The starting design is a helical minibinder of 83 residues, modelled against a PilZ domain-containing protein from Sphingomonas.

Target sequence: MPTSVMNVRPQARRKIFQLGELCLGDRSLRVHLLDVSEGGARLHCPTVLSVGTAVTLRWQQENWRAVVVWAGSNKCGVRFIAPLAHSSIEALTAPL

Starting binder sequence: LREELQEFQEIFQEFYDEDDEEIYEVGDAIMDAITTATQGQTPTISKETIEKLYKVYQKLKKKGDKKYQKLYKIFQKILKKLL

Computed backbone of the complex, before any changes:
Amino acid sequence: MPTSVMNVRPQARRKIFQLGELCLGDRSLRVHLLDVSEGGARLHCPTVLSVGTAVTLRWQQENWRAVVVWAGSNKCGVRFIAPLAHSSIEALTAPL
Amino acid sequence: LREELQEFQEIFQEFYDEDDEEIYEVGDAIMDAITTATQGQTPTISKETIEKLYKVYQKLKKKGDKKYQKLYKIFQKILKKLL
């Protein structure tokens, strides 16, 4: 029995402030995760990145492969190759 | 003190859409202080961070953003507790 998921709302973006690392080949950049959903994240990234760049977003012991989908002077958005696990979203958004 | 730092961070994160890099430097310092307090240690906030925060207040005041008033009140509570 196929259950339709055609009414998929964009996953709500959760506002956060988490220090992370964006890896591009042999470089890494210090970034802040500013909001997150299962499908993507918005980052503070003071280095301007090219749209389409493949990156790995590291946070604590997590590594998430992603692609840059938009970039500005100190912000960018990434789309995750695989949706983030629910437990990862909970960890990113947990109260301190 | 931990609770005041957490309340400050929750309000302050509403300002991360600004292009001002000093906001992220203040944010880092506050998150470090929260981490220290969570570990049962006494956090410190540097003179440099306090100066950056006052600069951010001035910018927000010029923009007419009244959330700076609540932020300022909470920060005053934090300073009193740091002795």

The binder's second helix lies across the target's strands, with Y24 against target L34 and H44, D28 paired with target R30 and H32, and E21 hydrogen-bonded to target H44 and N74. The preceding loop reaches target R42, N74 and K75, and the first helix meets the target's last residue, L96. Structures and outcomes here are all computed, not measured: each replacement is judged by how a prediction model scores the interface.

## Positions 21 and 32

What does E21→D + D32→M do to the starting design?

It brings a large predicted gain, and the variant becomes the current lead. The shorter D21 keeps its hydrogen bonds to target H44 and N74, while M32 packs against target L19, where aspartate had no steady partner. The first helix also engages target F17 and K15 through Q9, F12 and Q13, though Y16 leaves target F17 and I34 leaves target L96. Either replacement could be responsible.

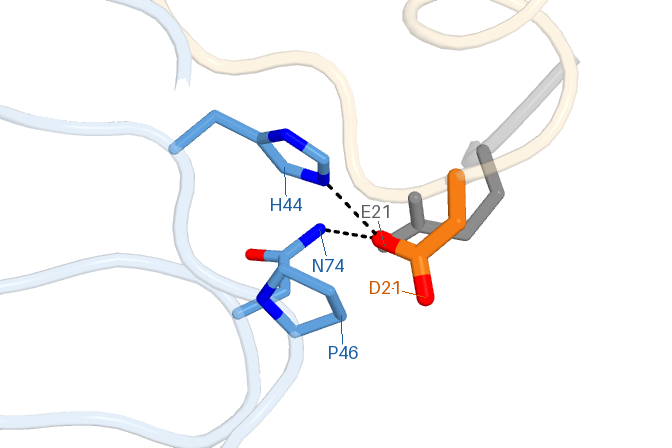
E21→D beside target H44, P46 and N74, with the old side chain gray, the new one orange and target residues blue. Dashes in these pictures mark polar contacts in a single prediction; some don't hold up in repeat predictions, and the text doesn't count them.

## Positions 6, 9 and 34

How does Q6→R + Q9→L + I34→Y compare?

It scores far below the current lead, and the model cannot place it reliably. In the lead, Q6 rests on target P95, Q9 hydrogen-bonds to the backbone of target F17, and I34 has no steady partner. Leucine cannot make that bond, but the three effects cannot be separated.

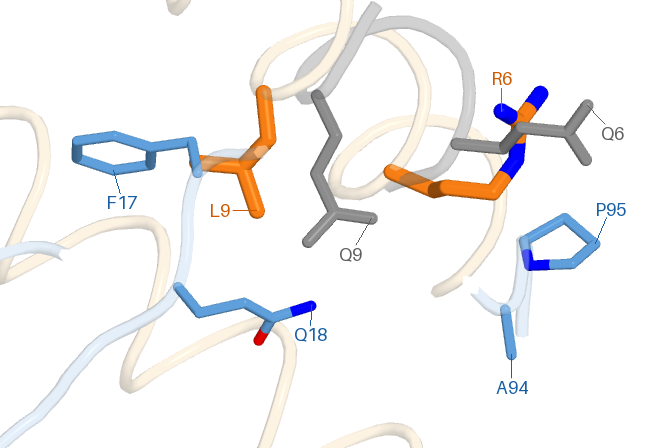
Q9→L + Q6→R laid onto the lead's pose, near target F17, Q18, A94 and P95.

## Positions 19 and 28

What follows from D19→H + D28→W?

The modelled interaction gets much weaker, with no trustworthy pose. Binder D19 bonds through its backbone to target N74, while D28 forms a salt bridge with target R30 and a hydrogen bond with target H32. Bulky, neutral tryptophan cannot keep the salt bridge, a plausible cause, although histidine may contribute.

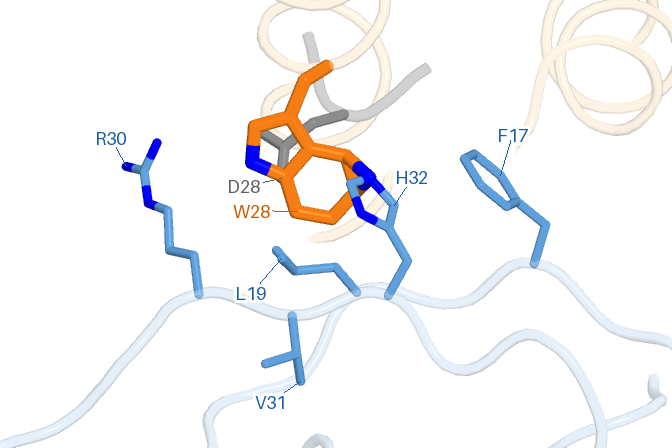
D28→W among target F17, L19, R30, V31 and H32.

## Position 21

What happens with D21→Y alone?

The result is a large predicted loss, and the binder's placement becomes uncertain. Aspartate here hydrogen-bonds to target H44 and N74, as glutamate did. An aromatic ring probably cannot reproduce the fit of a carboxylate between these polar partners.

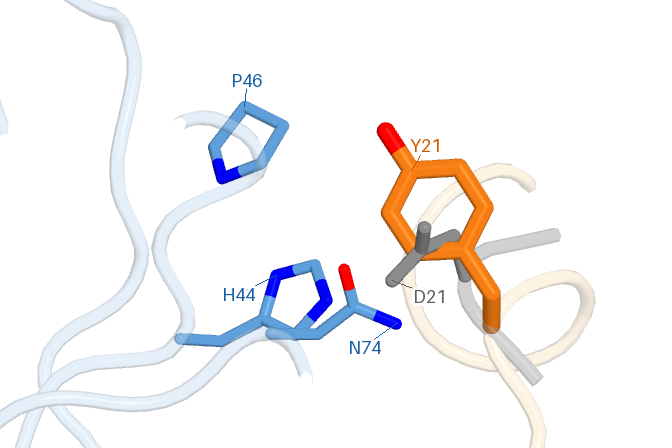
D21→Y beside target H44, P46 and N74.

## Position 8

Does F8→Y change anything?

The variant is far inferior by the score and has no dependable pose. Binder F8 packs against target F17, and tyrosine adds only a hydroxyl. That polar group may be costly to bury or may disturb the binder's own packing; the contacts do not settle which.

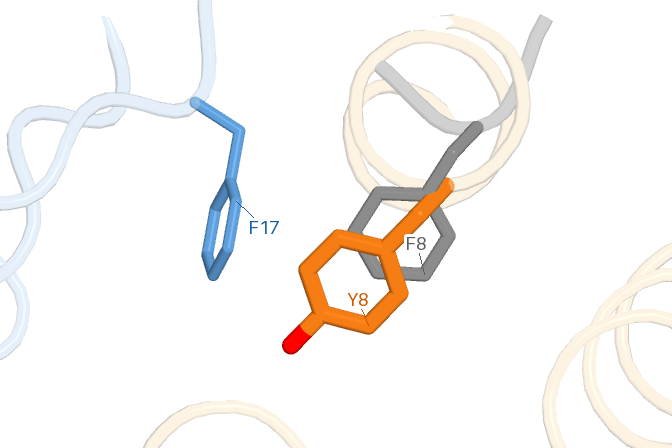
F8→Y next to target F17.

## Position 31

How does M31→Q fare?

It scores far below the current lead. Methionine packs against target F17 and L19, whereas glutamine trades L19 for target L96 and hydrogen-bonds to the F17 backbone. Binder Y16 and I34 recover their starting contacts, but Q9, F12 and Q13 lose their hold on target F17 and K15. The new bond apparently cannot make up for a polar side chain in a nonpolar patch.

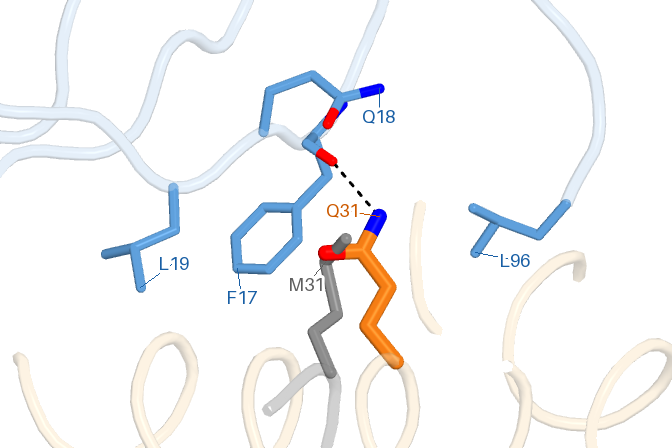
M31→Q among target F17, Q18, L19 and L96.

## Positions 5 and 12

What is the effect of L5→I + F12→Q?

A large predicted loss follows, without a reliable binding arrangement. Binder L5 only grazes target L96, but F12 packs against target F17. Making that contact polar is the more obvious suspect, though neither replacement is tested alone.

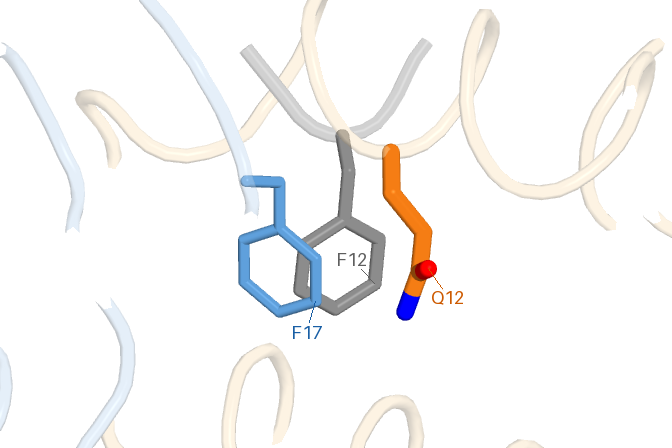
F12→Q next to target F17.

## Positions 19, 34 and 35

Where does D19→Y + I34→Y + T35→Q land?

It lands far below the current lead by the score, and its pose is unresolved. Binder I34 and T35 have no steady target contact, and D19 uses its backbone to reach target N74. Tyrosine at 19 might reshape the loop, but the contacts leave the loss unexplained.

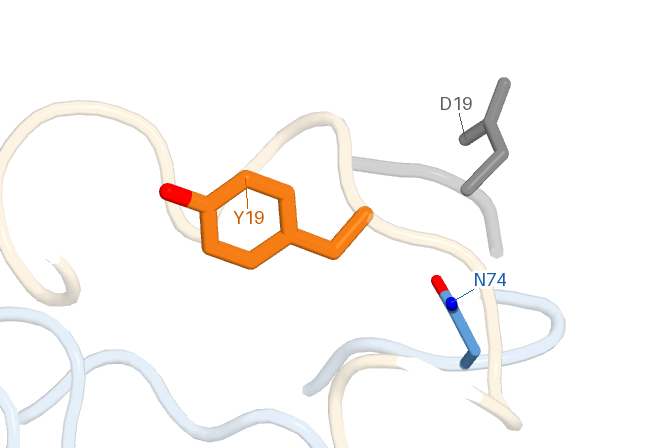
D19→Y laid onto the lead's pose, near target N74.

## Positions 6 and 13

What comes of Q6→K + Q13→I?

The score is essentially unchanged, so the current lead stays. Lysine gives up the contact of Q6 with target P95. Isoleucine loses the hydrogen bond of Q13 to the target K15 backbone, but still packs on K15 and adds target I16. These effects may cancel, or each may be small.

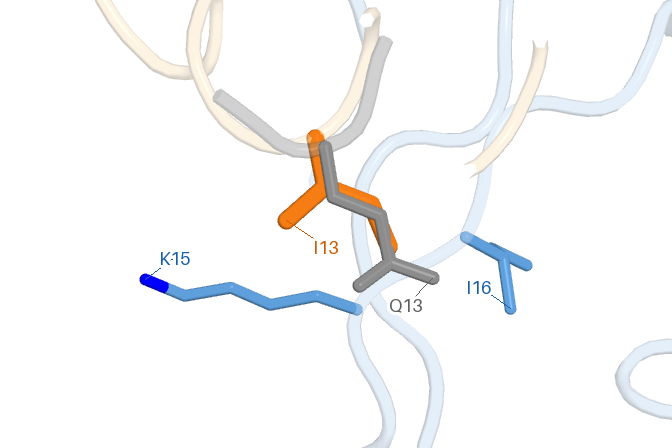
Q13→I beside target K15 and I16.

## Positions 18 and 19

How does the loop respond to E18→R + D19→S?

The modelled interaction becomes much weaker, and no convincing pose emerges. The backbone of binder E18 bonds to target N74 and K75, and that of D19 to N74. Those backbone groups remain, but removing two negative charges and adding a positive one near target K75 could repel the loop or alter its shape.

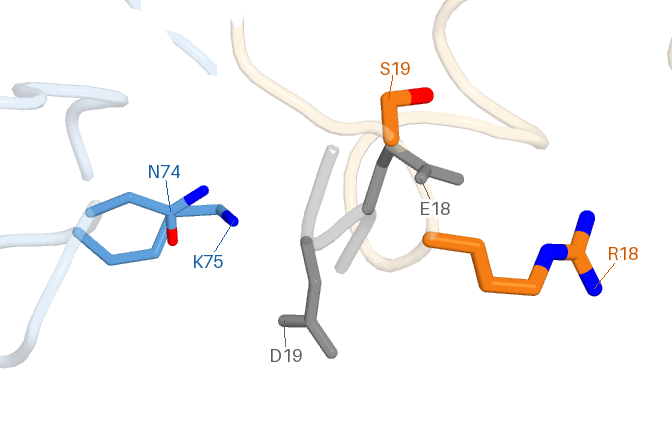
D19→S + E18→R laid onto the lead's pose, near target N74 and K75.

## Positions 24 and 31

What does Y24→N + M31→F yield?

It yields a large predicted loss and no settled pose. Binder Y24 packs against target F17, L34, H44 and K75 and hydrogen-bonds to K75, a surface that asparagine is too small to cover. Phenylalanine keeps position 31 nonpolar but may fit target F17 and L19 less easily than flexible methionine.

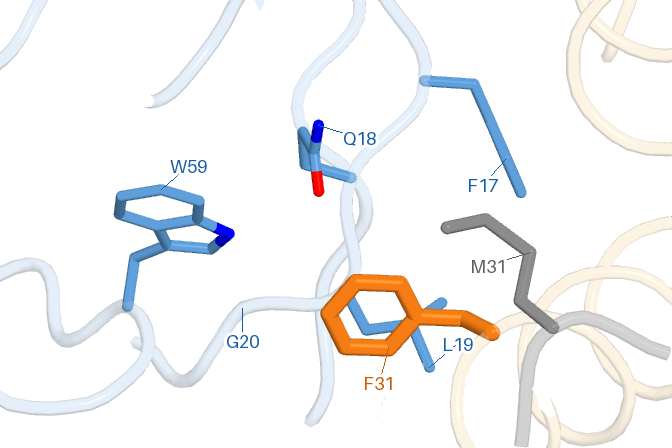
M31→F laid onto the lead's pose, among target F17, Q18, L19, G20 and W59.

## Positions 9, 12 and 32

How does Q9→R + F12→V + M32→R score?

It scores above the current lead and takes its place. R9 exchanges the hydrogen bond to target F17 for one to the target A94 backbone, and packs along F17 and target L96. V12 still touches F17, so a ring is not essential there. R32 keeps target L19 and also lies against target R30, despite their like charges. Elsewhere, D21 packs on target H44 and Q13 loses its bond to target K15. Arginine's reach at 9 may help, but the credit belongs to the set.

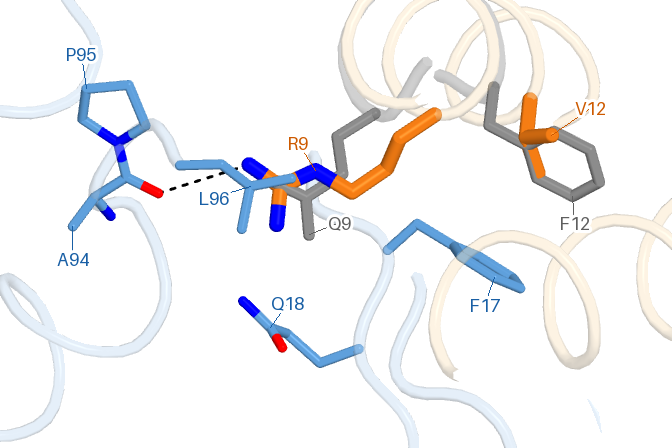
Q9→R + F12→V near target F17, Q18, A94, P95 and L96.

## Positions 24 and 31 again

What about Y24→N + M31→E?

This variant is far inferior by the score, with no credible placement. It strips away the ring of Y24, which spans target F17, L34, H44 and K75, and puts a charge where M31 meets target F17 and L19. Either could account for the loss.

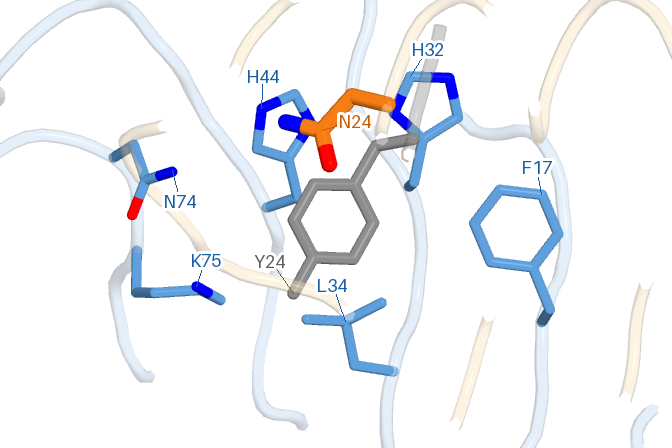
Y24→N laid onto the lead's pose, among target F17, H32, L34, H44, N74 and K75.

## Positions 21 and 27

What happens under D21→I + G27→T?

The modelled interaction weakens sharply, leaving the pose in doubt. Isoleucine cannot make the hydrogen bonds of D21 to target H44 and N74. Binder G27 just brushes target F17, so threonine might also crowd that ring.

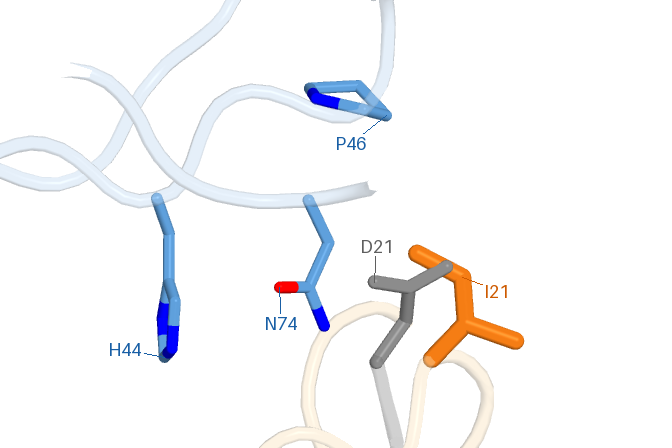
D21→I beside target H44, P46 and N74.

## Position 34

What does I34→Y do by itself?

It gives a predicted gain and becomes the current lead. Both isoleucine and tyrosine only skim target L96, so the local contacts explain little, though binder R2 gains a hydrogen bond to the L96 backbone. The two earlier losses that included I34→Y may therefore reflect its companions or the different background.

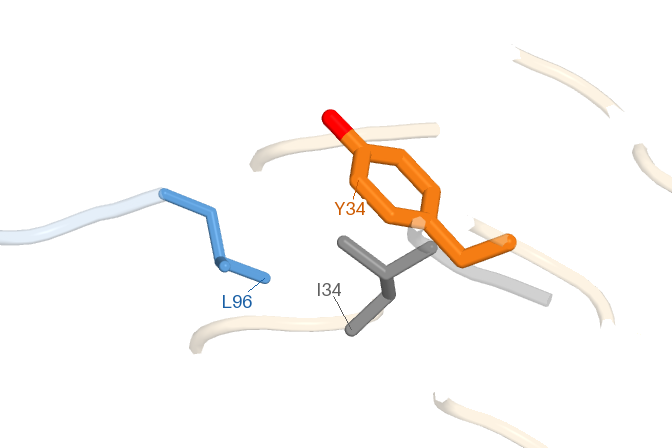
I34→Y next to target L96.

## Positions 5 and 24

How does L5→A + Y24→R turn out?

It scores far below the current lead and cannot be positioned with confidence. Alanine shortens the side chain with which L5 now packs on target L96. Arginine removes the ring that Y24 lays against target H32, L34, H44 and K75, and brings positive charge near that lysine. Both could matter.

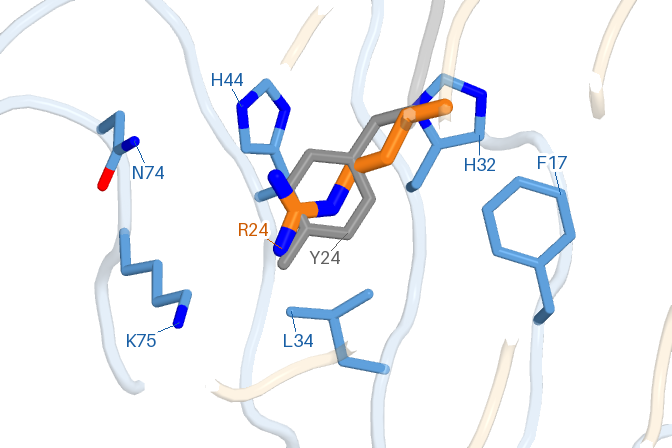
Y24→R among target F17, H32, L34, H44, N74 and K75.

## Positions 6 and 27

What results from Q6→G + G27→W?

The predicted loss is large, and no firm pose remains. Glycine removes the hydrogen bond of Q6 to the target L96 backbone and may loosen the helix. Tryptophan adds great bulk where G27 lightly meets target F17, so a clash is plausible.

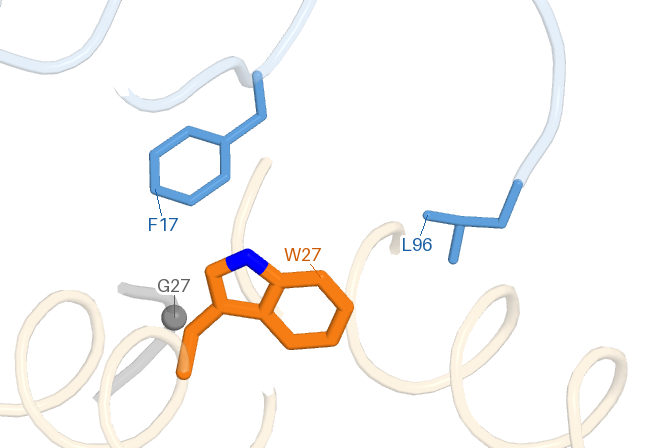
G27→W near target F17 and L96.

## Positions 13 and 30

How does Q13→I + I30→V compare?

It is superior by the score and becomes the current lead. I13 keeps the packing of glutamine on target K15 and I16 and extends it to target F17. Binder position 30 has no steady target contact before or after. M31 shifts from target F17 to L96, and L5 lets go of L96. Added nonpolar contact at 13 may help, but Q13→I brought no gain alongside Q6→K, and V30 could act through the binder's fold.

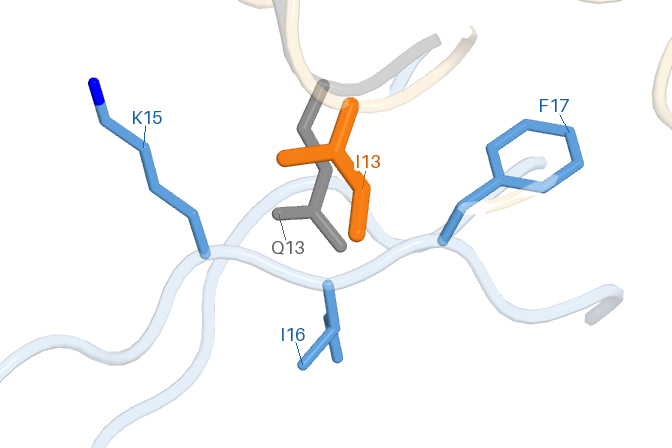
Q13→I beside target K15, I16 and F17.

## The resulting design

Which design scores highest overall?

The last lead does, far above the start and with a confidently predicted interface. It carries Q9→R + F12→V + Q13→I + E21→D + I30→V + D32→R + I34→Y.

Final binder sequence: LREELQEFREIVIEFYDEDDDEIYEVGDAVMRAYTTATQGQTPTISKETIEKLYKVYQKLKKKGDKKYQKLYKIFQKILKKLL

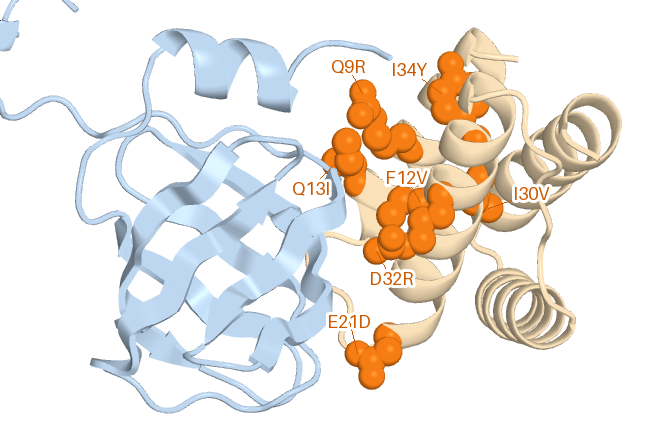
The whole final complex, with the target pale blue, the binder pale orange and side chains that differ from the start as orange spheres.

## What this target wants

What do the predictions favor?

They favor nonpolar cover for target F17, L19 and L96, supplied by binder V12, I13, M31 and the long stems of R9 and R32. Binder Y24 provides a broad ring over target F17, L34, H44 and K75. Around these sit polar anchors: a carboxylate at binder 21 for target H44 and N74, D28 for target R30 and H32, and D17 for target R42. The acidic loop's backbone holds target N74 and K75, binder Y16 bonds to target D35, and Q6 and R9 bond to the backbone of the target's tail. Tyrosine is preferred to isoleucine at binder 34, for unclear reasons.

The clearest things to avoid, each tested alone, are tyrosine at binder 8 or 21 and glutamine at 31. Combined replacements also argue, less directly, against removing the ring at 24, enlarging G27, making position 12 polar, or giving up the acids at 18, 19 and 28.